# A nanobody against a DUF364 domain-containing protein

The target is a DUF364 domain-containing protein from Desulfuromonadia.

Target sequence: MNLVDALLESIEARDETVKNVLVGLHWIGVESRFSAGMAHVSKGGEGLALKDAGAILGRNTREIAARLRSWAALDACLGLAALCSLIEPEGDPVNVNEYILSNAPGRVVTCIGRFPFYPKVQRVAKWSYLLEMNPRPRELPLSAAEEVIPKSDLVVINSTTLINKSLQRLLELSRGKTCVVLGPCTPMSDVLFDFGATVIAGVRVVDPHRLFLSLAQGVMLFRDIQGIQSIARFRDRQNRWKE

Starting nanobody, numbered sequentially rather than by an antibody scheme: QVQLVESGGGLVQAGGSLRLSCAASGNLYSLRIVGWYRQTPGSQRELVATIVLSRFNPAGNTNYVDSVKGRFTISGDNAKNTVYLQMSSLKPEDTAVYYCNLLGIDVNSDDDYEYWGQGTQVTVSS

Folding the sequences together gives this model.
Amino acid sequence: MNLVDALLESIEARDETVKNVLVGLHWIGVESRFSAGMAHVSKGGEGLALKDAGAILGRNTREIAARLRSWAALDACLGLAALCSLIEPEGDPVNVNEYILSNAPGRVVTCIGRFPFYPKVQRVAKWSYLLEMNPRPRELPLSAAEEVIPKSDLVVINSTTLINKSLQRLLELSRGKTCVVLGPCTPMSDVLFDFGATVIAGVRVVDPHRLFLSLAQGVMLFRDIQGIQSIARFRDRQNRWKE
Amino acid sequence: QVQLVESGGGLVQAGGSLRLSCAASGNLYSLRIVGWYRQTPGSQRELVATIVLSRFNPAGNTNYVDSVKGRFTISGDNAKNTVYLQMSSLKPEDTAVYYCNLLGIDVNSDDDYEYWGQGTQVTVSS
């Protein structure tokens, strides 16, 4: 069973309808009665708009979550946000960036996707790689993952790789290594641990009204988004934040 | 502001031992990397050893340059905000001014902060 199918199966018992939905300038939000989820807007492949814009409210949330399978990036983003709205957001209220930076010294660190903290990784790691689908100078293409992840001690993967369907292979390559899946669209689900993640980090939506207001008004940077709490969960409880 | 004060340097015979101390004061960061560097006249400072001080205790919290592995040990005492470099089996080529460096990592901002002590002389006679 592939990763996307396993994630969708994990929420199959959640019988919810879409209570609220927003496709904002930079972010998508989906609210069910149960929880809320969000995803970064990505446009690629098919079309610039949802075919059923204006007709999503009240639809079955599992049907919307199934769009994560789509190769139309906007539909997949909506599907990911819907999937996250059907997952109980369990985790400790920790800043996973501190965990990553604490583990970087003396190690080879590979980041899949650009993160604001990457320059700090470069400063303190023994060696670091940054992989991107559209690489800038001194960045590697995503296909380099097959070569550089085996050399790595710590792998940090942007959860948006679910949208382009690359996350499963990246997790496979990362087995036996410290592997962090990070981003506001991270499904906070044990399924990611089954596929090779050792840490998952995402958000709990604590105030859906404040979230949707900020998304509707075009908030761009994750740190400026209101109504969320950053959380992380560790596969091995002995590796989590010590107090 | 962070201030670093080194102590424990001096003159020692080859094969001897010294313990350097780096006392840190001020508003210390919860995540910081403390290192010892050394410098001889006419050369750039070179790294000797580092220790990661954080709430986490991950594998690899200390690191050493190859020329001192097995002879030098870096350690920390959080109660005293002090980092130590225990130097053993000293050689004449270990003669240098030893500097403490602290890199404070502010995970809540784009900024990191770097501080240096004034140095302590270590002289190893043959």

All structures and changes in binding described here come from computation, not experiment.

## The CDR2 loop and its partner CDR3

Round 1 makes F56Y in the binder's CDR2, where F56 rests against target E98, Y99 and W241. The edit is predicted to impair binding, and the starting design stays. No reliable pose emerges; perhaps the site cannot accommodate the added hydroxyl.

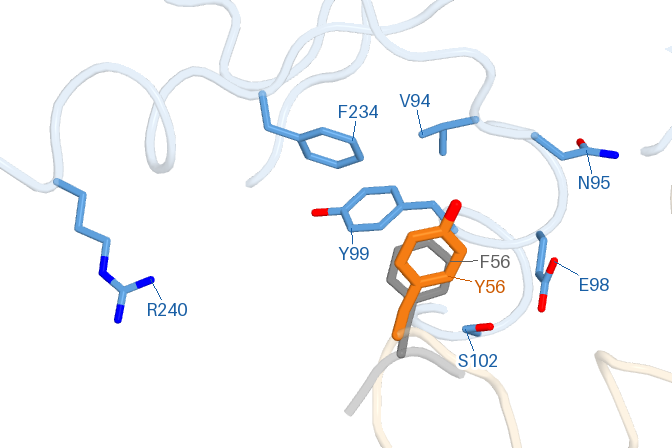
F56Y near target E98 and Y99, with the old side chain gray, the new one orange and target residues blue. Only one of the repeated predictions is pictured each time, with dashes for its possible hydrogen bonds; the discussion ignores those that don't recur across predictions.

Round 2 tries N57V/N108D/D110P. Binder N57 has no stable contact, while N108 grazes target N95 and D110 grazes target K120. Predicted affinity rises sharply, and all three edits carry forward. V57 brushes target S102, N103 and W241, D108 hydrogen-bonds to target N95, and binder F56 now also reaches target V94. The carboxylate may be the better hydrogen-bond acceptor, but no edit can be credited alone.

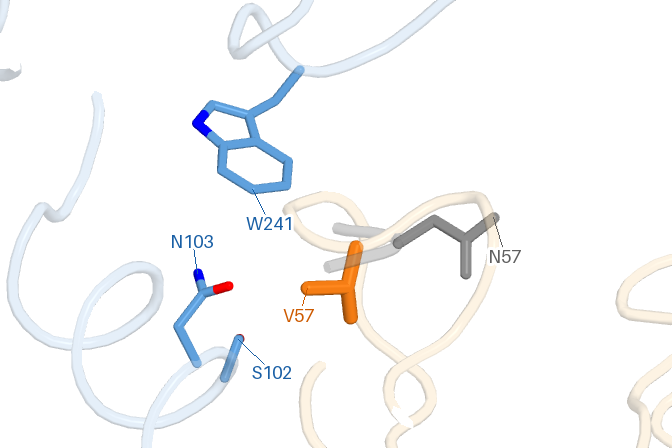
N57V beside target S102, N103 and W241.

## Around target K120 and R123

Round 3 introduces V57P/S109D/D112N. Besides the lightly engaged V57, it replaces S109, which has a backbone hydrogen bond to target K120, and D112, which forms salt bridges with target K120 and R123. The variant ranks far worse than the best design so far. Its pose is uncertain, though lost charge pairing or a proline-distorted CDR2 could be responsible.

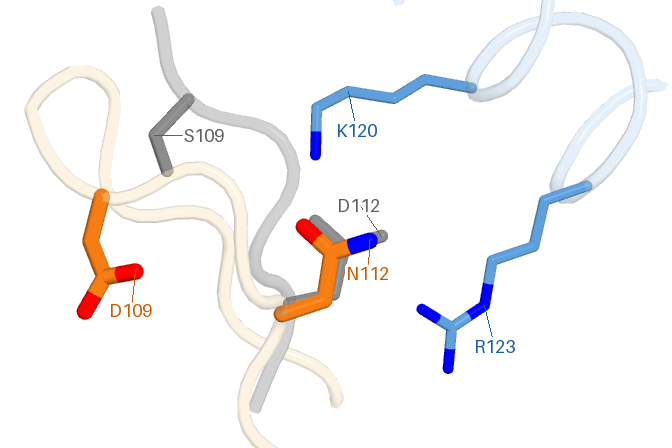
D112N and S109D laid onto the earlier pose, with target K120 and R123.

Round 4, F56I/V57L/D112P, changes V57 and D112 again, along with the ring lying against target V94, E98, Y99 and W241. Predicted affinity falls steeply. I56 keeps target E98 and W241 but loses V94 and Y99, and P112 touches target R123 without a salt bridge. New packing by L57 apparently cannot compensate.

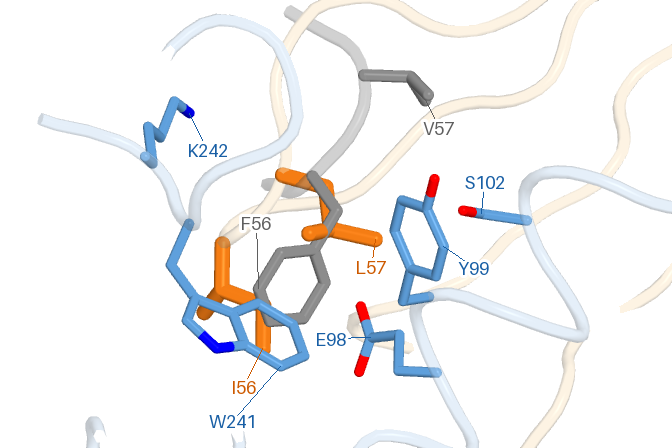
F56I and V57L near target E98, Y99 and W241, with the old binder laid onto the new pose.

In round 5, L103T/D108E/D112T replaces a leucine that leans on target R123, the aspartate bonded to target N95, and the salt-bridging D112. This is predicted to diminish binding greatly. E108 preserves its hydrogen bond, but T103 loses steady contact and T112 offers target R123 only a hydrogen bond, suggesting a looser hold on this basic patch.

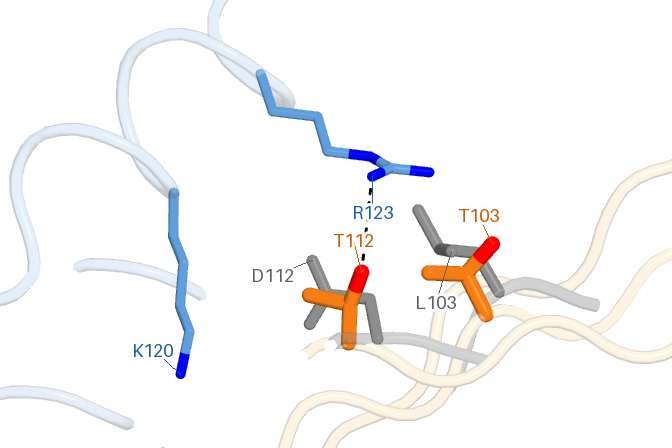
D112T and L103T with target K120 and R123.

## Around target E98, S102 and W241

Round 6 makes S30R/V57N/P110D at positions of glancing contact: S30 with target E98, V57 with target S102, N103 and W241, and P110 with target K120. It ranks worse. N57 disengages, while R30 and D110 remain marginal. Valine's light contact may be useful, though the accompanying edits leave that open.

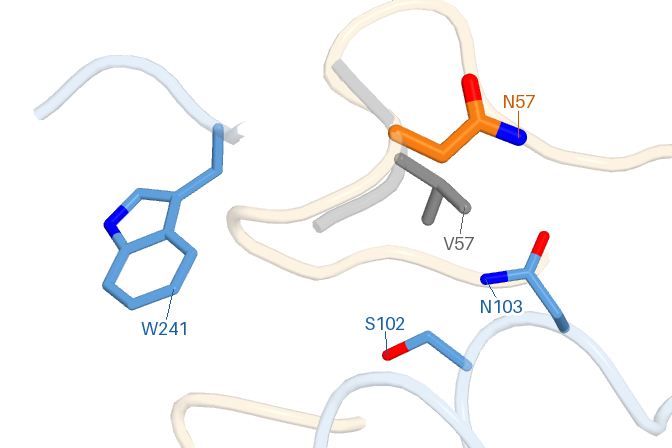
V57N beside target S102, N103 and W241.

Round 7 tests V52A/S54E/D112S. Binder V52 sits against target S102 and P105, S54 hydrogen-bonds to target S102, and D112 pairs with the basic patch. The combination is predicted to impair binding severely. With no dependable pose, lost packing, lost salt bridges and a new negative charge near target E98 are only candidate causes.

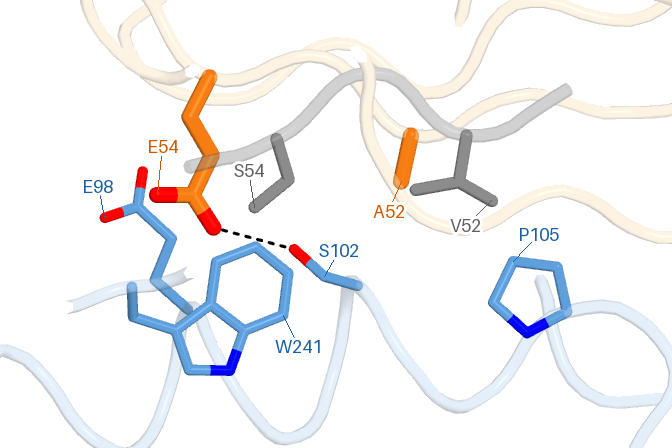
S54E and V52A among target E98, S102, P105 and W241.

Round 8, R55A/D108L/D112W, replaces the arginine that pairs with target E98 and the aspartates that engage target N95, K120 and R123. Predicted affinity is essentially unchanged, and the round 2 design stays. A55 meets target W241, and W112 spreads over target P119, K120 and R123. New packing plausibly offsets the lost polar contacts, so the salt bridges of D112 appear replaceable in this setting.

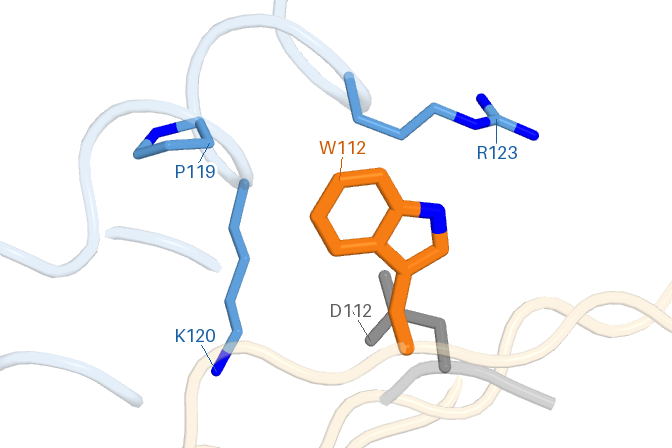
D112W with target P119, K120 and R123.

Round 9 applies R55K/V57W/P110W to that same arginine and two lightly touching positions. The result ranks far worse. Both tryptophans find target surface, but K55 makes no lasting contact, binder S54 loses its hydrogen bond, and binder F56 leaves target V94 and E98. The added bulk may displace more useful interactions.

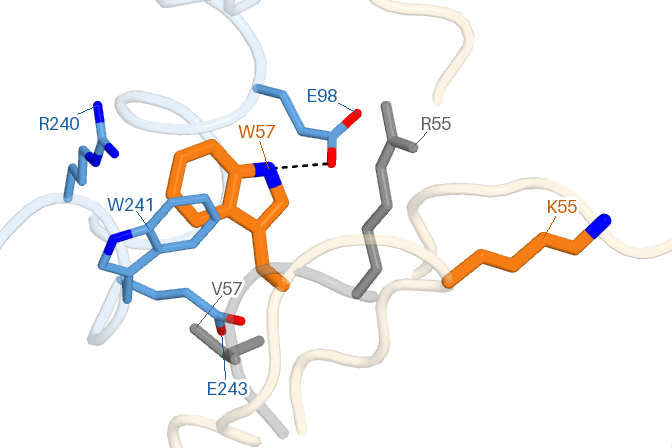
V57W and R55K near target E98, R240 and W241, with the old binder laid onto the new pose.

## Between target L101 and V124

Round 10 makes I105L/D106N/P110D in CDR3. I105 skims target L101, K120 and V124, D106 has a backbone hydrogen bond to target K120, and P110 grazes that lysine. The edits are predicted to improve binding and are kept. L105 only brushes target V124, N106 retains the backbone bond, and binder E114 gains a salt bridge to target R123. A subtle loop adjustment may explain the gain; contacts at the edited positions do not.

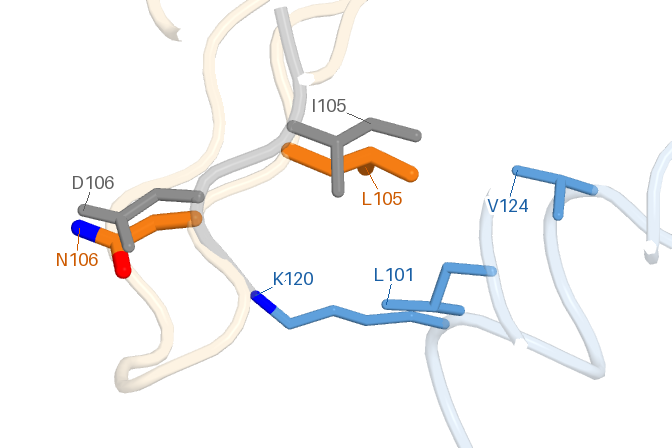
I105L and D106N with target L101, K120 and V124.

Round 11 makes the single edit L31S in CDR1, where leucine covers target E98, L101 and S102. Predicted affinity rises, making this the best design so far. S31 hydrogen-bonds to target E98, and the pose shifts: framework Y37 engages target R123, framework L47 meets target V124, and binder L105 lies on the patch that L31 covered. Some contacts go, including the bond from N106 to target K120. A small polar residue probably both suits the glutamate and lets the nanobody reseat.

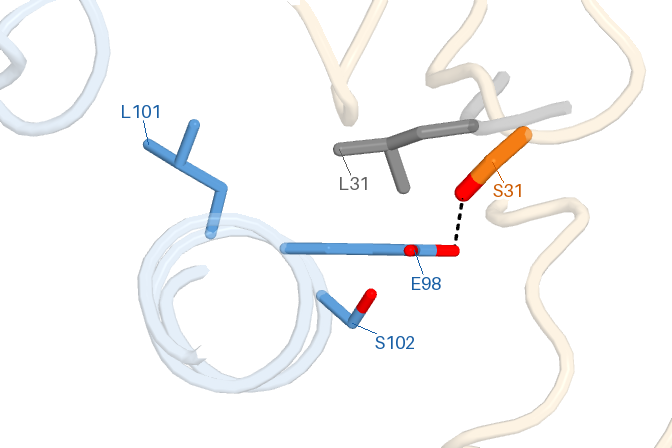
L31S beside target E98, L101 and S102.

Round 12 tries I33F, at a residue nestled against target P105 and V124. It ranks worse. The ring additionally reaches target L101 and S102, but the pose moves and binder Y37 and L47 lose their hold on target R123 and V124. Extra local packing seems to come at the framework's expense.

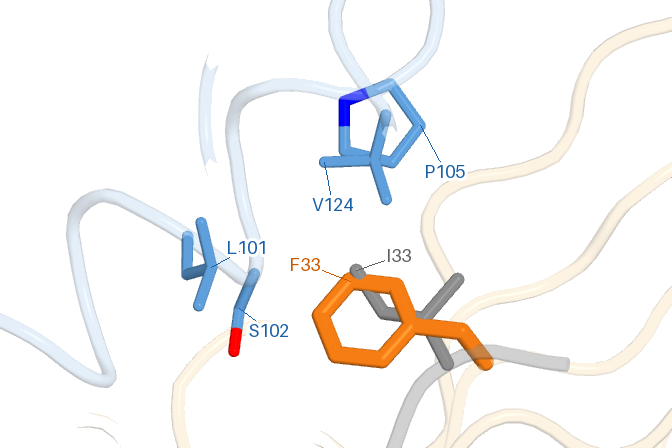
I33F with target L101, S102, P105 and V124.

## Along the target helix from E98 to N103

Round 13 brings F56L/S109Q/D110S. In the current pose, F56 contacts target E98 and Y99, S109 has no steady partner, and D110 forms a salt bridge with target R223. Predicted affinity drops sharply. L56 lies against target W241 instead, and Q109 touches target R223, but the charge pair is gone. Losing either the ring or the salt bridge could account for the drop.

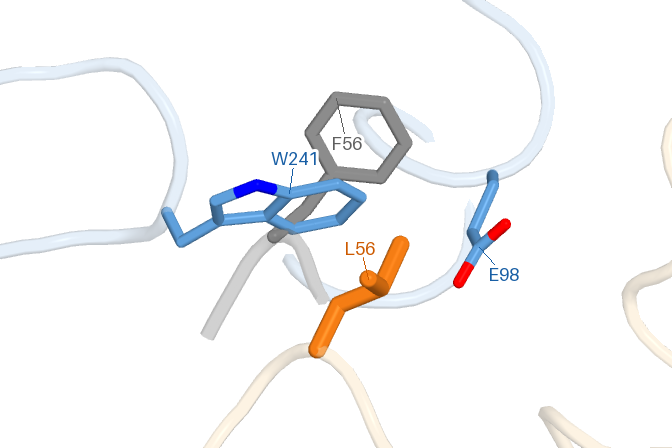
F56L near target E98 and W241, with the old binder laid onto the new pose.

Round 14 makes V52R, where valine abuts target S102. This alone is predicted to diminish binding greatly. The variant cannot be placed with confidence; a long, charged side chain probably does not fit here.

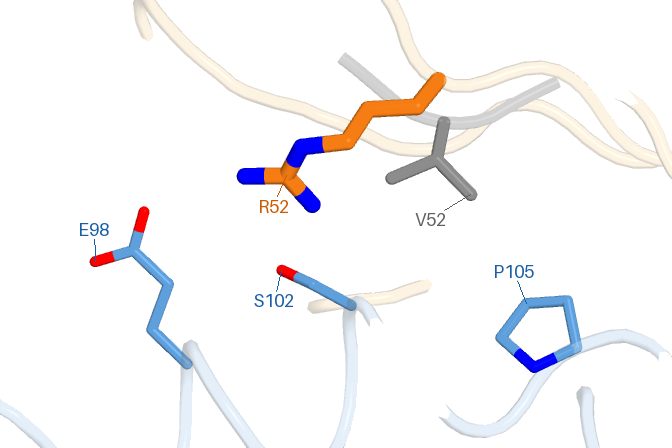
V52R laid onto the earlier pose, with target E98, S102 and P105.

Round 15 combines S54T/P58R/L105T. S54 hydrogen-bonds to target S102, P58 lacks a stable contact, and L105 covers target E98, L101 and S102. The variant ranks far worse. T54 keeps the bond, but the pose shifts, T105 turns to target K120, and binder Y37 leaves target R123. R58 gains hydrogen bonds yet approaches the like charge of target R107. Repulsion and lost hydrophobic packing may both contribute.

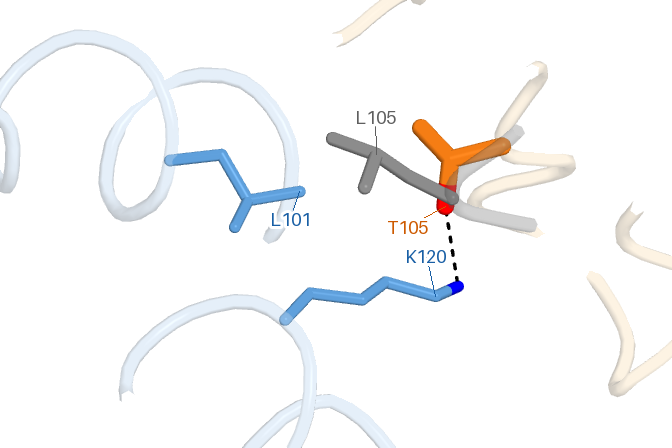
L105T near target L101 and K120, with the old binder laid onto the new pose.

Round 16 tests S31G/V52A/V107T. S31 bonds to target E98, V52 rests on target S102, and V107 grazes target N95 and K120. Predicted affinity falls a long way. Although A52 keeps its contact and T107 hydrogen-bonds to target N97, G31 loses serine's bond, and several framework contacts lapse. Trimming side chains may unsettle the pose.

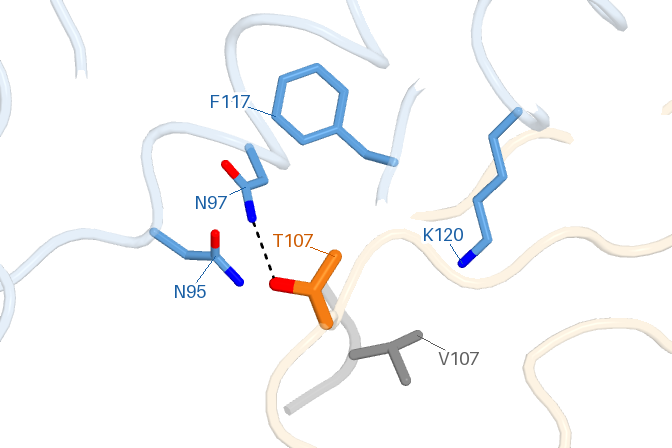
V107T among target N95, N97, F117 and K120.

## The interface as a whole

The overall best is the round 11 design, which carries L31S/N57V/I105L/D106N/N108D, with position 110 back to its original aspartate. It ranks far better than the start, and its interface is predicted with confidence.

Final sequence: QVQLVESGGGLVQAGGSLRLSCAASGNLYSSRIVGWYRQTPGSQRELVATIVLSRFVPAGNTNYVDSVKGRFTISGDNAKNTVYLQMSSLKPEDTAVYYCNLLGLNVDSDDDYEYWGQGTQVTVSS

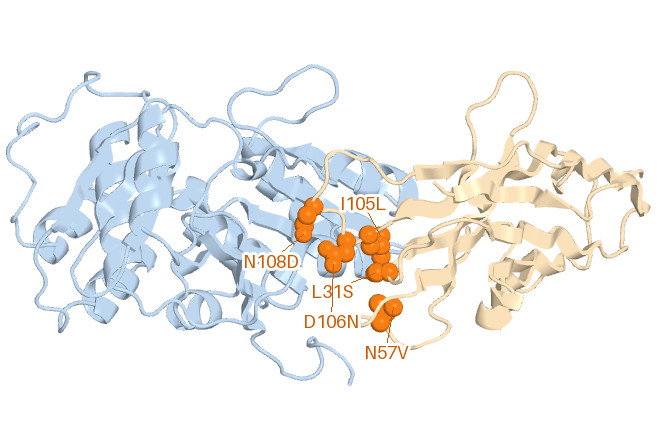
The final complex, with the target pale blue, the binder pale orange and side chains that differ from the start as orange spheres.

The predictions favor a binder that covers the target helix around E98 and S102 with closely fitted side chains. Single edits support serine over leucine at binder position 31, isoleucine over phenylalanine at 33, valine over arginine at 52, and phenylalanine over tyrosine at 56. Combined edits suggest, less firmly, a small hydrogen-bonding residue at 54 and aliphatic ones at 57 and 105.

In the favored pose, acidic binder D110 and E114 pair with target R223 and R123, respectively, while framework Y37 and L47 rest on target R123 and V124. The predictions disfavor bulk that dislodges these contacts, a long charged residue at 52, and combinations that strip away established packing and charge pairs without an adequate substitute.